The target was an ArsR family transcriptional regulator from a Thermoprotei archaeon, possibly a single domain of it: MSEEYSRLVGNIALREIINSLKSGEKTVNAIVEDLKKVSPSGITPLAVELYLWLLQQKGYVQAKGSGPNATYTITDKWKELESKAAK

Our starting binder was this 91-residue miniprotein: QTRRELIRDIIDALLFLFEDYEENGGEFDLSPYRYYLGEIASVSDDDDSFEQFIELLEELKEELEENAGDDDYADELIDALDAAIDILEAQ

Modelled complex:
């Protein structure tokens, strides 16, 4: 539903995390570095981890591996949600 | 990263997770915790505020475990609270 897309991307942190992952798979620390480019203060790695956890529970992001070196990617489910909202 | 920045960022993430829990049909009333999180976000980053934050998260976790038993959305929030508490206690 377009309401879910709008709510997710209306959260600036979620939007920028997703934007960071559009360029390829990344660790939490790589995502944090991308967020610093948009906002100099950035967002703490823990907050990024919590947002990624949420996106994983919804099926929009998936992780490879575990611990600090785990990497994250956008799933086809997210791409479908974004495509529907663009209509 | 200061303790204030950490607390603020965690509160922001938790408030979004509260919203998500409610959008998914969660029935536990999170309104008191929103109020208390707002109060903590407005105070200094001294040790009392940090401990008060941890105690609030532990209280919320316990309430969800006792009162939201078979609610899958509560389980997700409980897991997030555990992660937040663990990191706060390591600071």
């Amino acid at each position: 539903m377009s309401e879910e897309y709008s709510r997710l991307v209306g959260n600036i942190a979620l939007r920028e995390i997703i934007n960071s992952l559009k360029s390829g798979e990344k660790t939490v620390n790589a995502i944090v570095e991308d967020l610093k480019k948009v906002s100099p203060s950035g967002i703490t790695p823990l907050a990024v981890e919590l947002y990624l956890w949420l996106l994983q529970q919804k099926g929009y992001v998936q992780a490879k591996g575990s611990g600090p070196n785990a990497t994250y990617t956008i799933t086809d489910k997210w791409k479908e949600l974004e495509s529907k909202a663009a209509k | 990263q200061t303790r204030r920045e950490l607390i603020r960022d965690i509160i922001d993430a938790l408030l979004f997770l509260f919203e998500d829990y409610e959008e998914n049909g969660g029935e536990f009333d999170l309104s008191p915790y929103r109020y208390y999180l707002g109060e903590i976000a407005s105070v200094s980053d001294d040790d009392d505020s940090f401990e008060q934050f941890i105690e609030l998260l532990e209280e919320l976790k316990e309430e969800l475990e006792e009162n939201a038993g078979d609610d899958d959305y509560a389980d997700e929030l409980i897991d997030a609270l555990d992660a937040a508490i663990d990191i706060l206690e390591a600071q």

The site on the target was mostly helical. L8, L14, L46, A47, L50, Y51, W53 and L54 offered a largely hydrophobic surface, accompanied by polar E4, R7, E49, Q56, Q57 and K58, while loops supplied N11, I43 and T44. The binder met it chiefly with helices 1 and 4. All the structures we will see were computed, and the effects on binding were inferred from those models, with nothing measured.

In each trial, the mutations were in the binder, and the comparison was with the best design so far, the current lead.

## Trial 1: A13N

A13N was predicted to impair binding, so we kept the starting design. A13, in helix 1, had rested against the target's L50 and Y51, and with asparagine no reliable complex emerged. A larger, polar side chain probably fitted poorly against that hydrophobic surface.

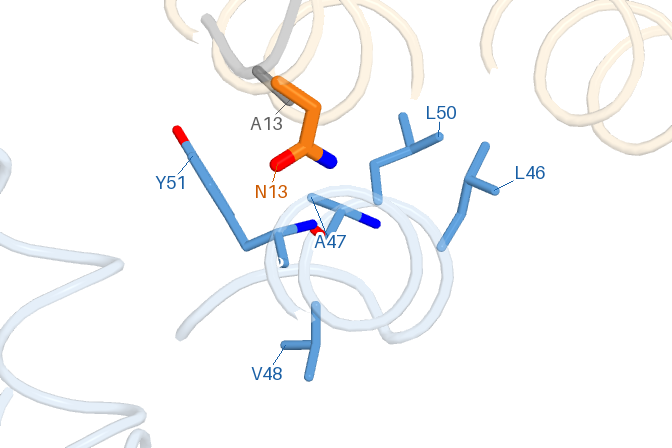
A13N laid onto the earlier pose near target L50 and Y51, with the old side chain gray, the new one orange and target residues blue. These views use one predicted model apiece and draw its polar contacts as dashes; a bond that most other predictions lack is treated as absent in the text.

## Trial 2: A80I

A80I was predicted to improve binding and became the current lead. Both alanine and isoleucine at this helix 4 position packed against the target's W53, but the larger hydrocarbon side chain presumably covered more of the ring.

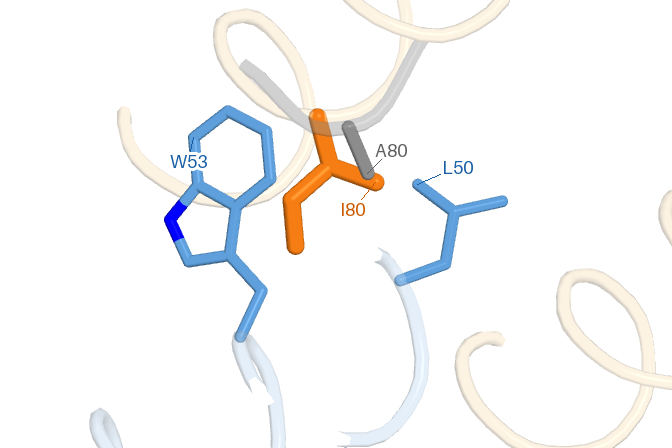
A80I beside target L50 and W53.

## Trial 3: D12Y

D12Y left predicted binding about the same and was not kept. D12, in helix 1, had only grazed the target's Y51, and tyrosine merely brushed Y51 and N11. The position seemed peripheral.

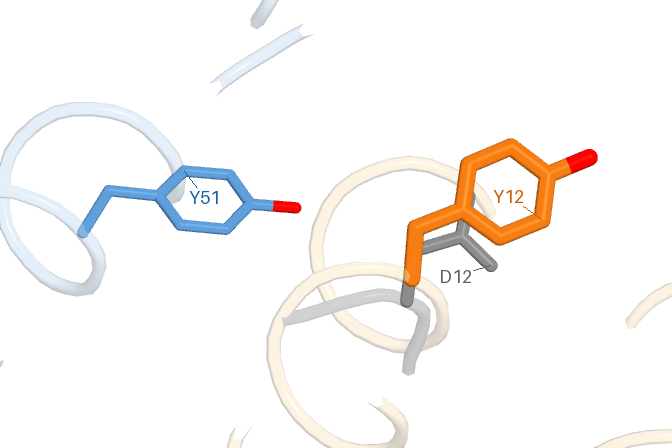
D12Y beside target Y51.

## Trial 4: D9M

D9M was predicted to impair binding severely. From helix 1, D9 had packed against the target's I43 and hydrogen-bonded to the backbone of T44. Methionine gave no trustworthy pose, plausibly because it could not replace that hydrogen bond.

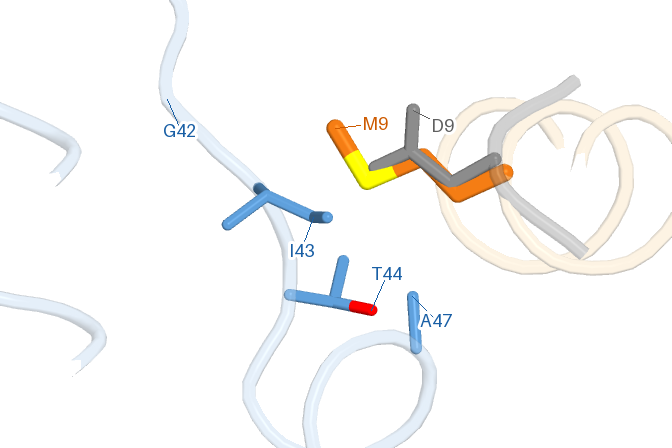
D9M near target I43, T44 and A47.

## Trial 5: E23D

With E23D, predicted binding hardly moved, and the current lead stood. The shorter acid in helix 1 still touched the target's R7 and now formed a salt bridge with it, while binder E76 gained contact with target Q57. An extra salt bridge, then, was no guarantee of progress.

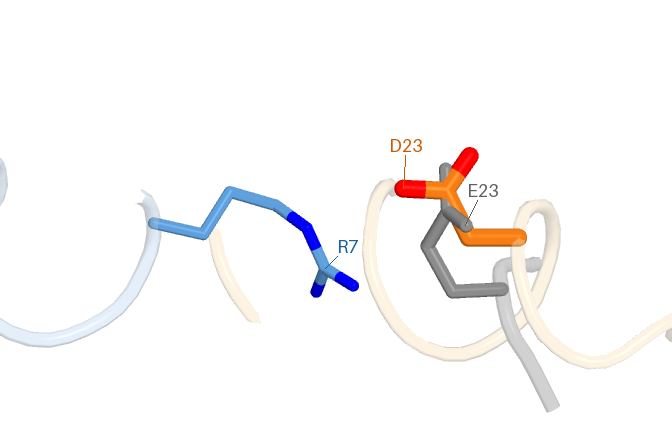
E23D beside target R7.

## Trial 6: D9H, F16R, D20T, E76R

Together, D9H, F16R, D20T and E76R were predicted to impair binding greatly. No credible pose remained. Previously, D9 had bonded to the target's T44, F16 had nestled among R7, L8, N11, L14 and L54, D20 had paired with K58, and E76 had skimmed Q57. Arginine in a largely hydrophobic pocket was one suspect, but we could not separate the effects.

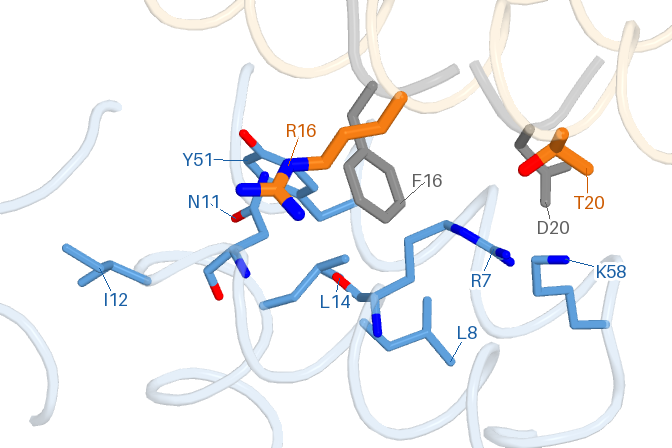
F16R and D20T laid onto the earlier pose near target R7, L8, L14 and K58.

## Trial 7: Q1Y

Q1Y made no real difference to predicted binding and was set aside. Glutamine at the binder's tip had scarcely reached the target's T44, whereas tyrosine lay against T44 and P45. Contacts from a likely flexible terminus may have been worth little.

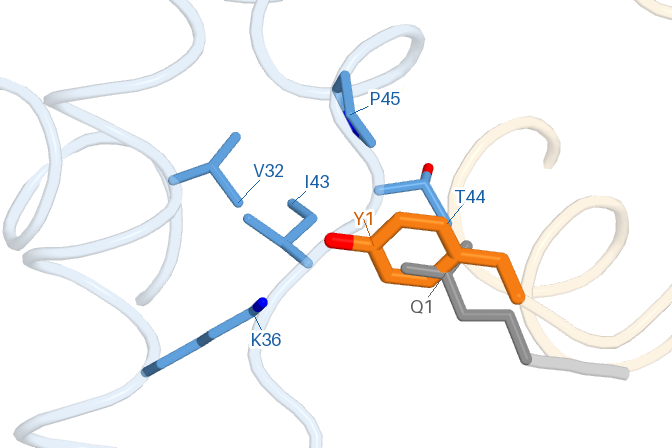
Q1Y near target T44 and P45.

## Trial 8: L17I, E23S

The pair L17I and E23S was predicted to improve binding, and both were carried forward. In helix 1, L17 had contacted the target's L54, while isoleucine reached L50 and W53 as well. S23 largely withdrew from target R7. Broader hydrophobic packing was the likelier explanation, although neither mutation was tested alone.

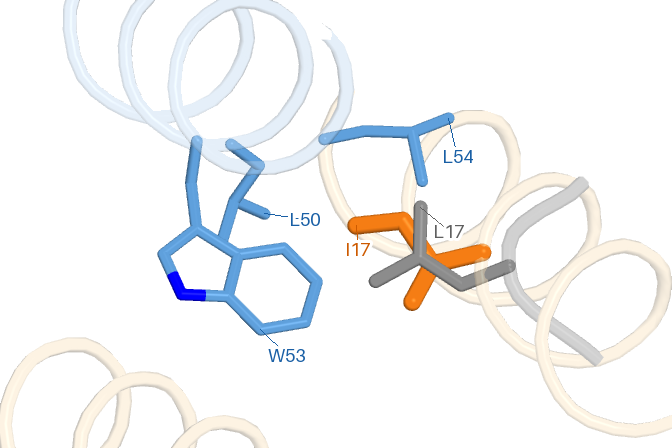
L17I against target L50, W53 and L54.

## Trial 9: A83R

A83R was also predicted to improve binding, giving us a new current lead. Alanine here in helix 4 had made no consistent contact. Arginine formed a salt bridge with the target's E49 and lay along L50 and W53, so both its charged tip and its long stem probably helped. That came despite binder D20 moving near the like-charged target E4 and losing contact with L54.

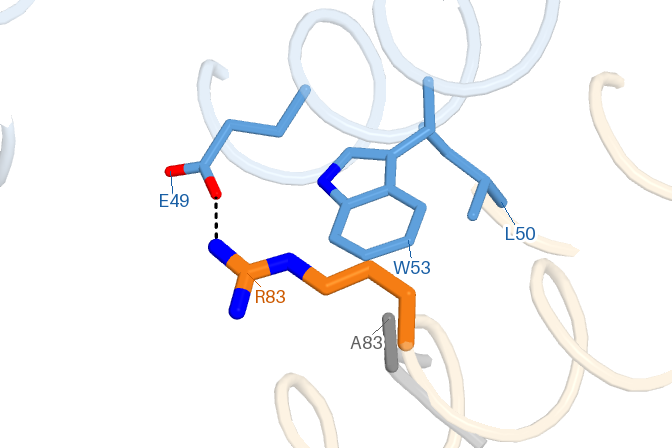
A83R near target E49, L50 and W53, with the old binder laid onto the new pose.

## Trial 10: S42K, V43A, Y73S, A84S

S42K, V43A, Y73S and A84S were predicted to improve binding greatly, and all joined the current lead. Binder positions 42, in helix 2, and 43, in a loop, had no stable target contact before or after. In helix 4, Y73 had none either, but S73 made a backbone hydrogen bond to the target's W53 and another hydrogen bond to Q57. Position 84 exchanged packing on target L50 for a light touch on L46.

Elsewhere, binder A13 gained target A47 and D20 regained L54, though some contacts around T44 and L46 were lost. The small serine at 73 may have let the helix settle closer, but the credit belonged to the whole set.

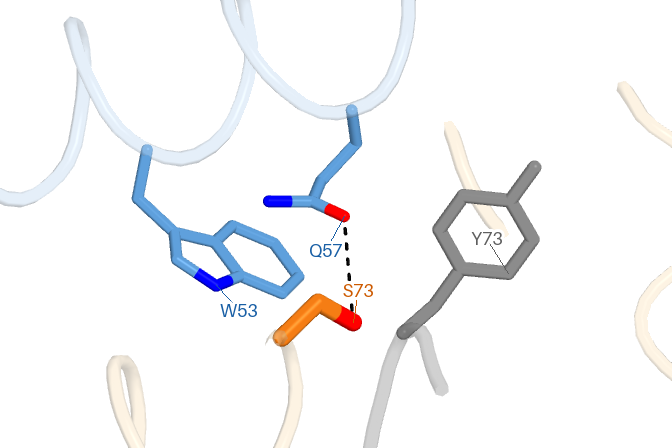
Y73S near target W53 and Q57, with the old binder laid onto the new pose.

## Trial 11: I10Y, I17E, I80V, R83P

Combining I10Y, I17E, I80V and R83P was predicted to impair binding sharply. The complex could no longer be placed with confidence. I10 had been a marginal contact, but I17 and I80 had both covered the target's L50 and W53, and R83 had paired with E49. A charge against that hydrophobic patch, or a proline within helix 4, could each have been responsible.

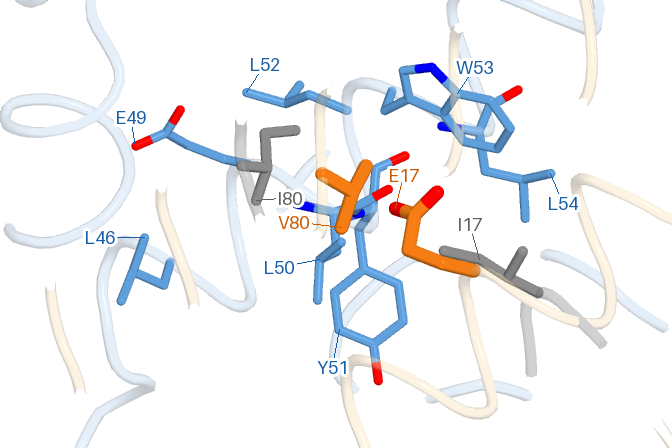
I80V and I17E laid onto the earlier pose near target L50, W53 and L54.

## Trial 12: L6P, D20I

L6P with D20I was predicted to impair binding badly. Proline still touched the target's T44, as leucine had, but may have distorted helix 1. I20 packed against target R7, giving up the aspartate's salt bridges to R7 and K58 and its contact with L54. Binder I17 also came away from target L50 and W53. Removing the acid near E4 evidently did not make up for all this.

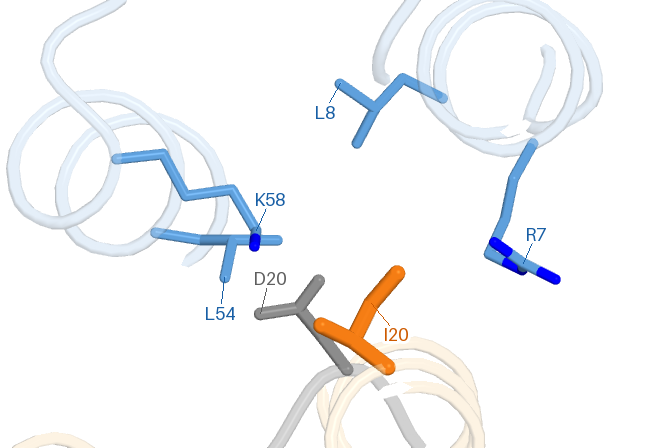
D20I near target R7, L54 and K58.

## Trial 13: L6F

On its own, L6F was predicted to impair binding. Phenylalanine met the target's T44 just as leucine had, and binder I10 even gained contact with target A47. The contacts did not explain this result.

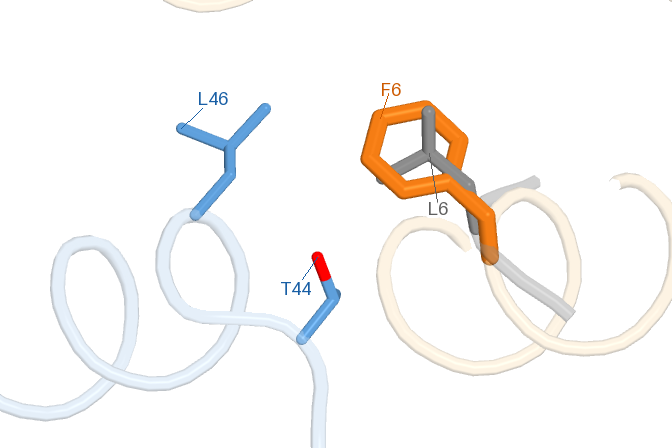
L6F near target T44 and L46.

## Trial 14: R8N

Predicted binding was essentially unchanged by R8N, which was not adopted. Neither side chain at this helix 1 position engaged the target steadily, so there was probably little to win or lose.

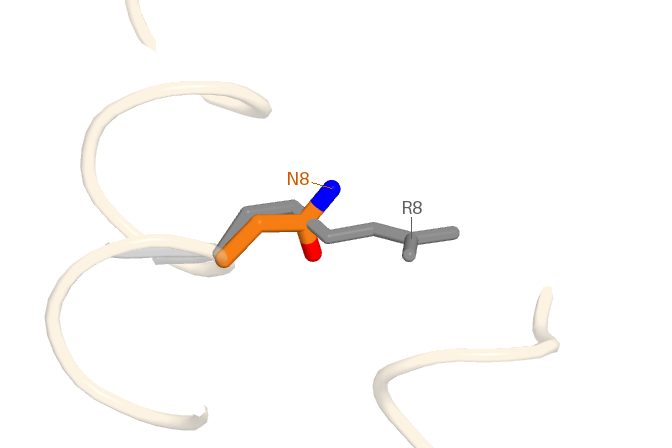
R8N, with no target residue close enough to be drawn.

## Trial 15: D9E, D12G, L77M, R83V

The set D9E, D12G, L77M and R83V was predicted to impair binding markedly. E9 kept the bond to the target's T44 backbone and added another to T44, and G12 still skimmed Y51. In helix 4, however, M77 lost leucine's packing on target W53, V83 lost the salt bridge to E49, and S73 lost its bond to W53. Binder D20 also let go of target R7. A loosened helix 4 was a plausible cause, as was glycine destabilizing helix 1.

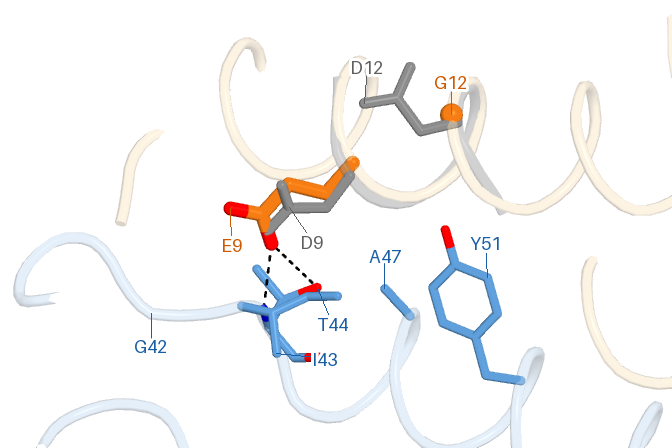
D9E and D12G near target I43, T44 and Y51.

## Trial 16: F16W, L77I

For F16W with L77I, the prediction was strongly impaired binding. Tryptophan retained phenylalanine's partners on the target, reached K58 and hydrogen-bonded to the backbone of R7. But the pose shifted, I77 lost leucine's contact with target W53, and binder A13 left target A47 and L50. The bigger ring may have displaced helix 1, though L77I could equally have mattered.

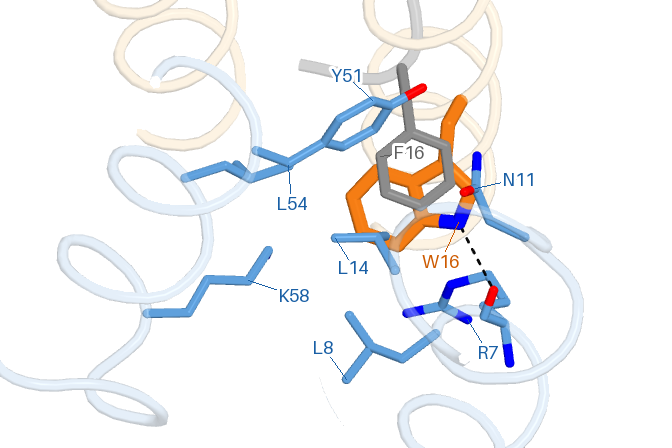
F16W among target R7, L8, N11, L14, L54 and K58.

## Trial 17: F16Y, I80E, S84G, I87M

F16Y, I80E, S84G and I87M were predicted to impair binding heavily. Tyrosine bonded to the target's R7 backbone and reached Y51 but lost packing on R7 and L8. E80 abandoned target L50 and W53 and touched only E49, another acid. G84, like serine, just brushed target L46, and M87 loosened isoleucine's hold on it. Exchanging hydrophobic packing for a like-charged neighbor at 80 was a likely contributor.

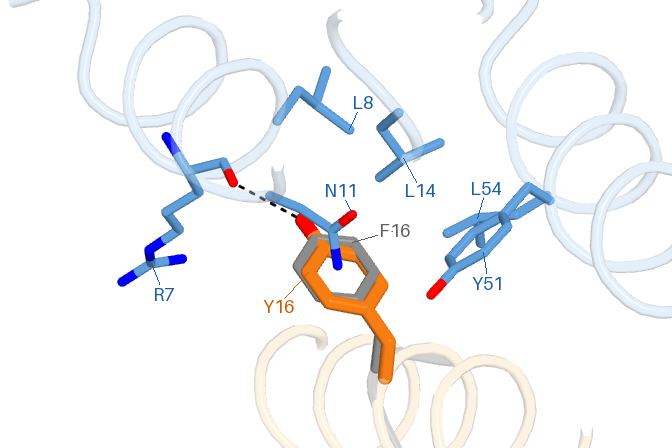
F16Y among target R7, L8, N11, L14, Y51 and L54.

## Trial 18: S23L

S23L was predicted to leave binding much as it was, and the current lead stayed. Leucine touched the target's R7, where serine had no lasting contact. Binder E19 gained a salt bridge to R7, and D20 packed against target K58. Again, added contacts at this edge seemed to count for little.

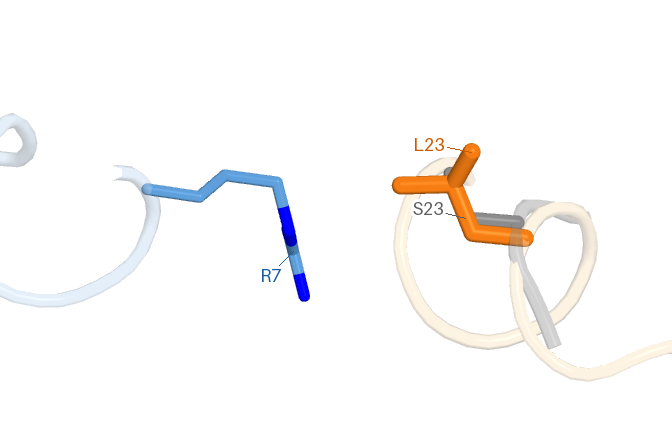
S23L beside target R7.

## What the predictions favored

The best design overall came from trial 10: QTRRELIRDIIDALLFIFEDYESNGGEFDLSPYRYYLGEIAKASDDDDSFEQFIELLEELKEELEENAGDDDSADELIDILDRSIDILEAQ

It carried L17I, E23S, S42K, V43A, Y73S, A80I, A83R and A84S. Its interface was modelled with confidence, and it was predicted to bind far better than the start.

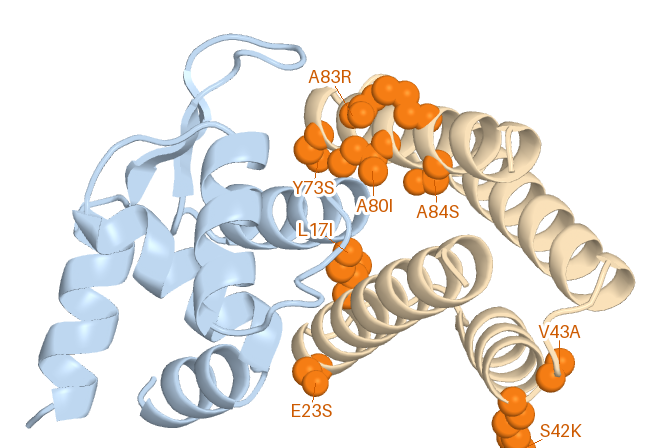
The final complex, with the target pale blue, the binder pale orange and the side chains that differ from the start as orange spheres.

So what did this target want? The predictions favored hydrophobic cover over its L50, Y51, W53 and L54, supplied by a small alanine at binder position 13, isoleucines at 17 and 80, and leucine at 77. Binder F16 filled the pocket by target L8 and L14, while L6 and I87 met target T44 and L46. Around that core they favored matched polar groups: binder D9 at the target's T44 backbone, D20 with R7 and K58, R83 with E49, and S73 beside W53 and Q57.

They disfavored asparagine at 13, methionine at 9 and phenylalanine at 6. With less certainty, because the mutations came in groups, they also argued against charges at 16, 17 or 80, larger rings at 16, helix-breaking residues, and removing the charges at 20 or 83. Single mutations at binder positions 1, 8, 12 and 23 made little predicted difference, even when they added contacts.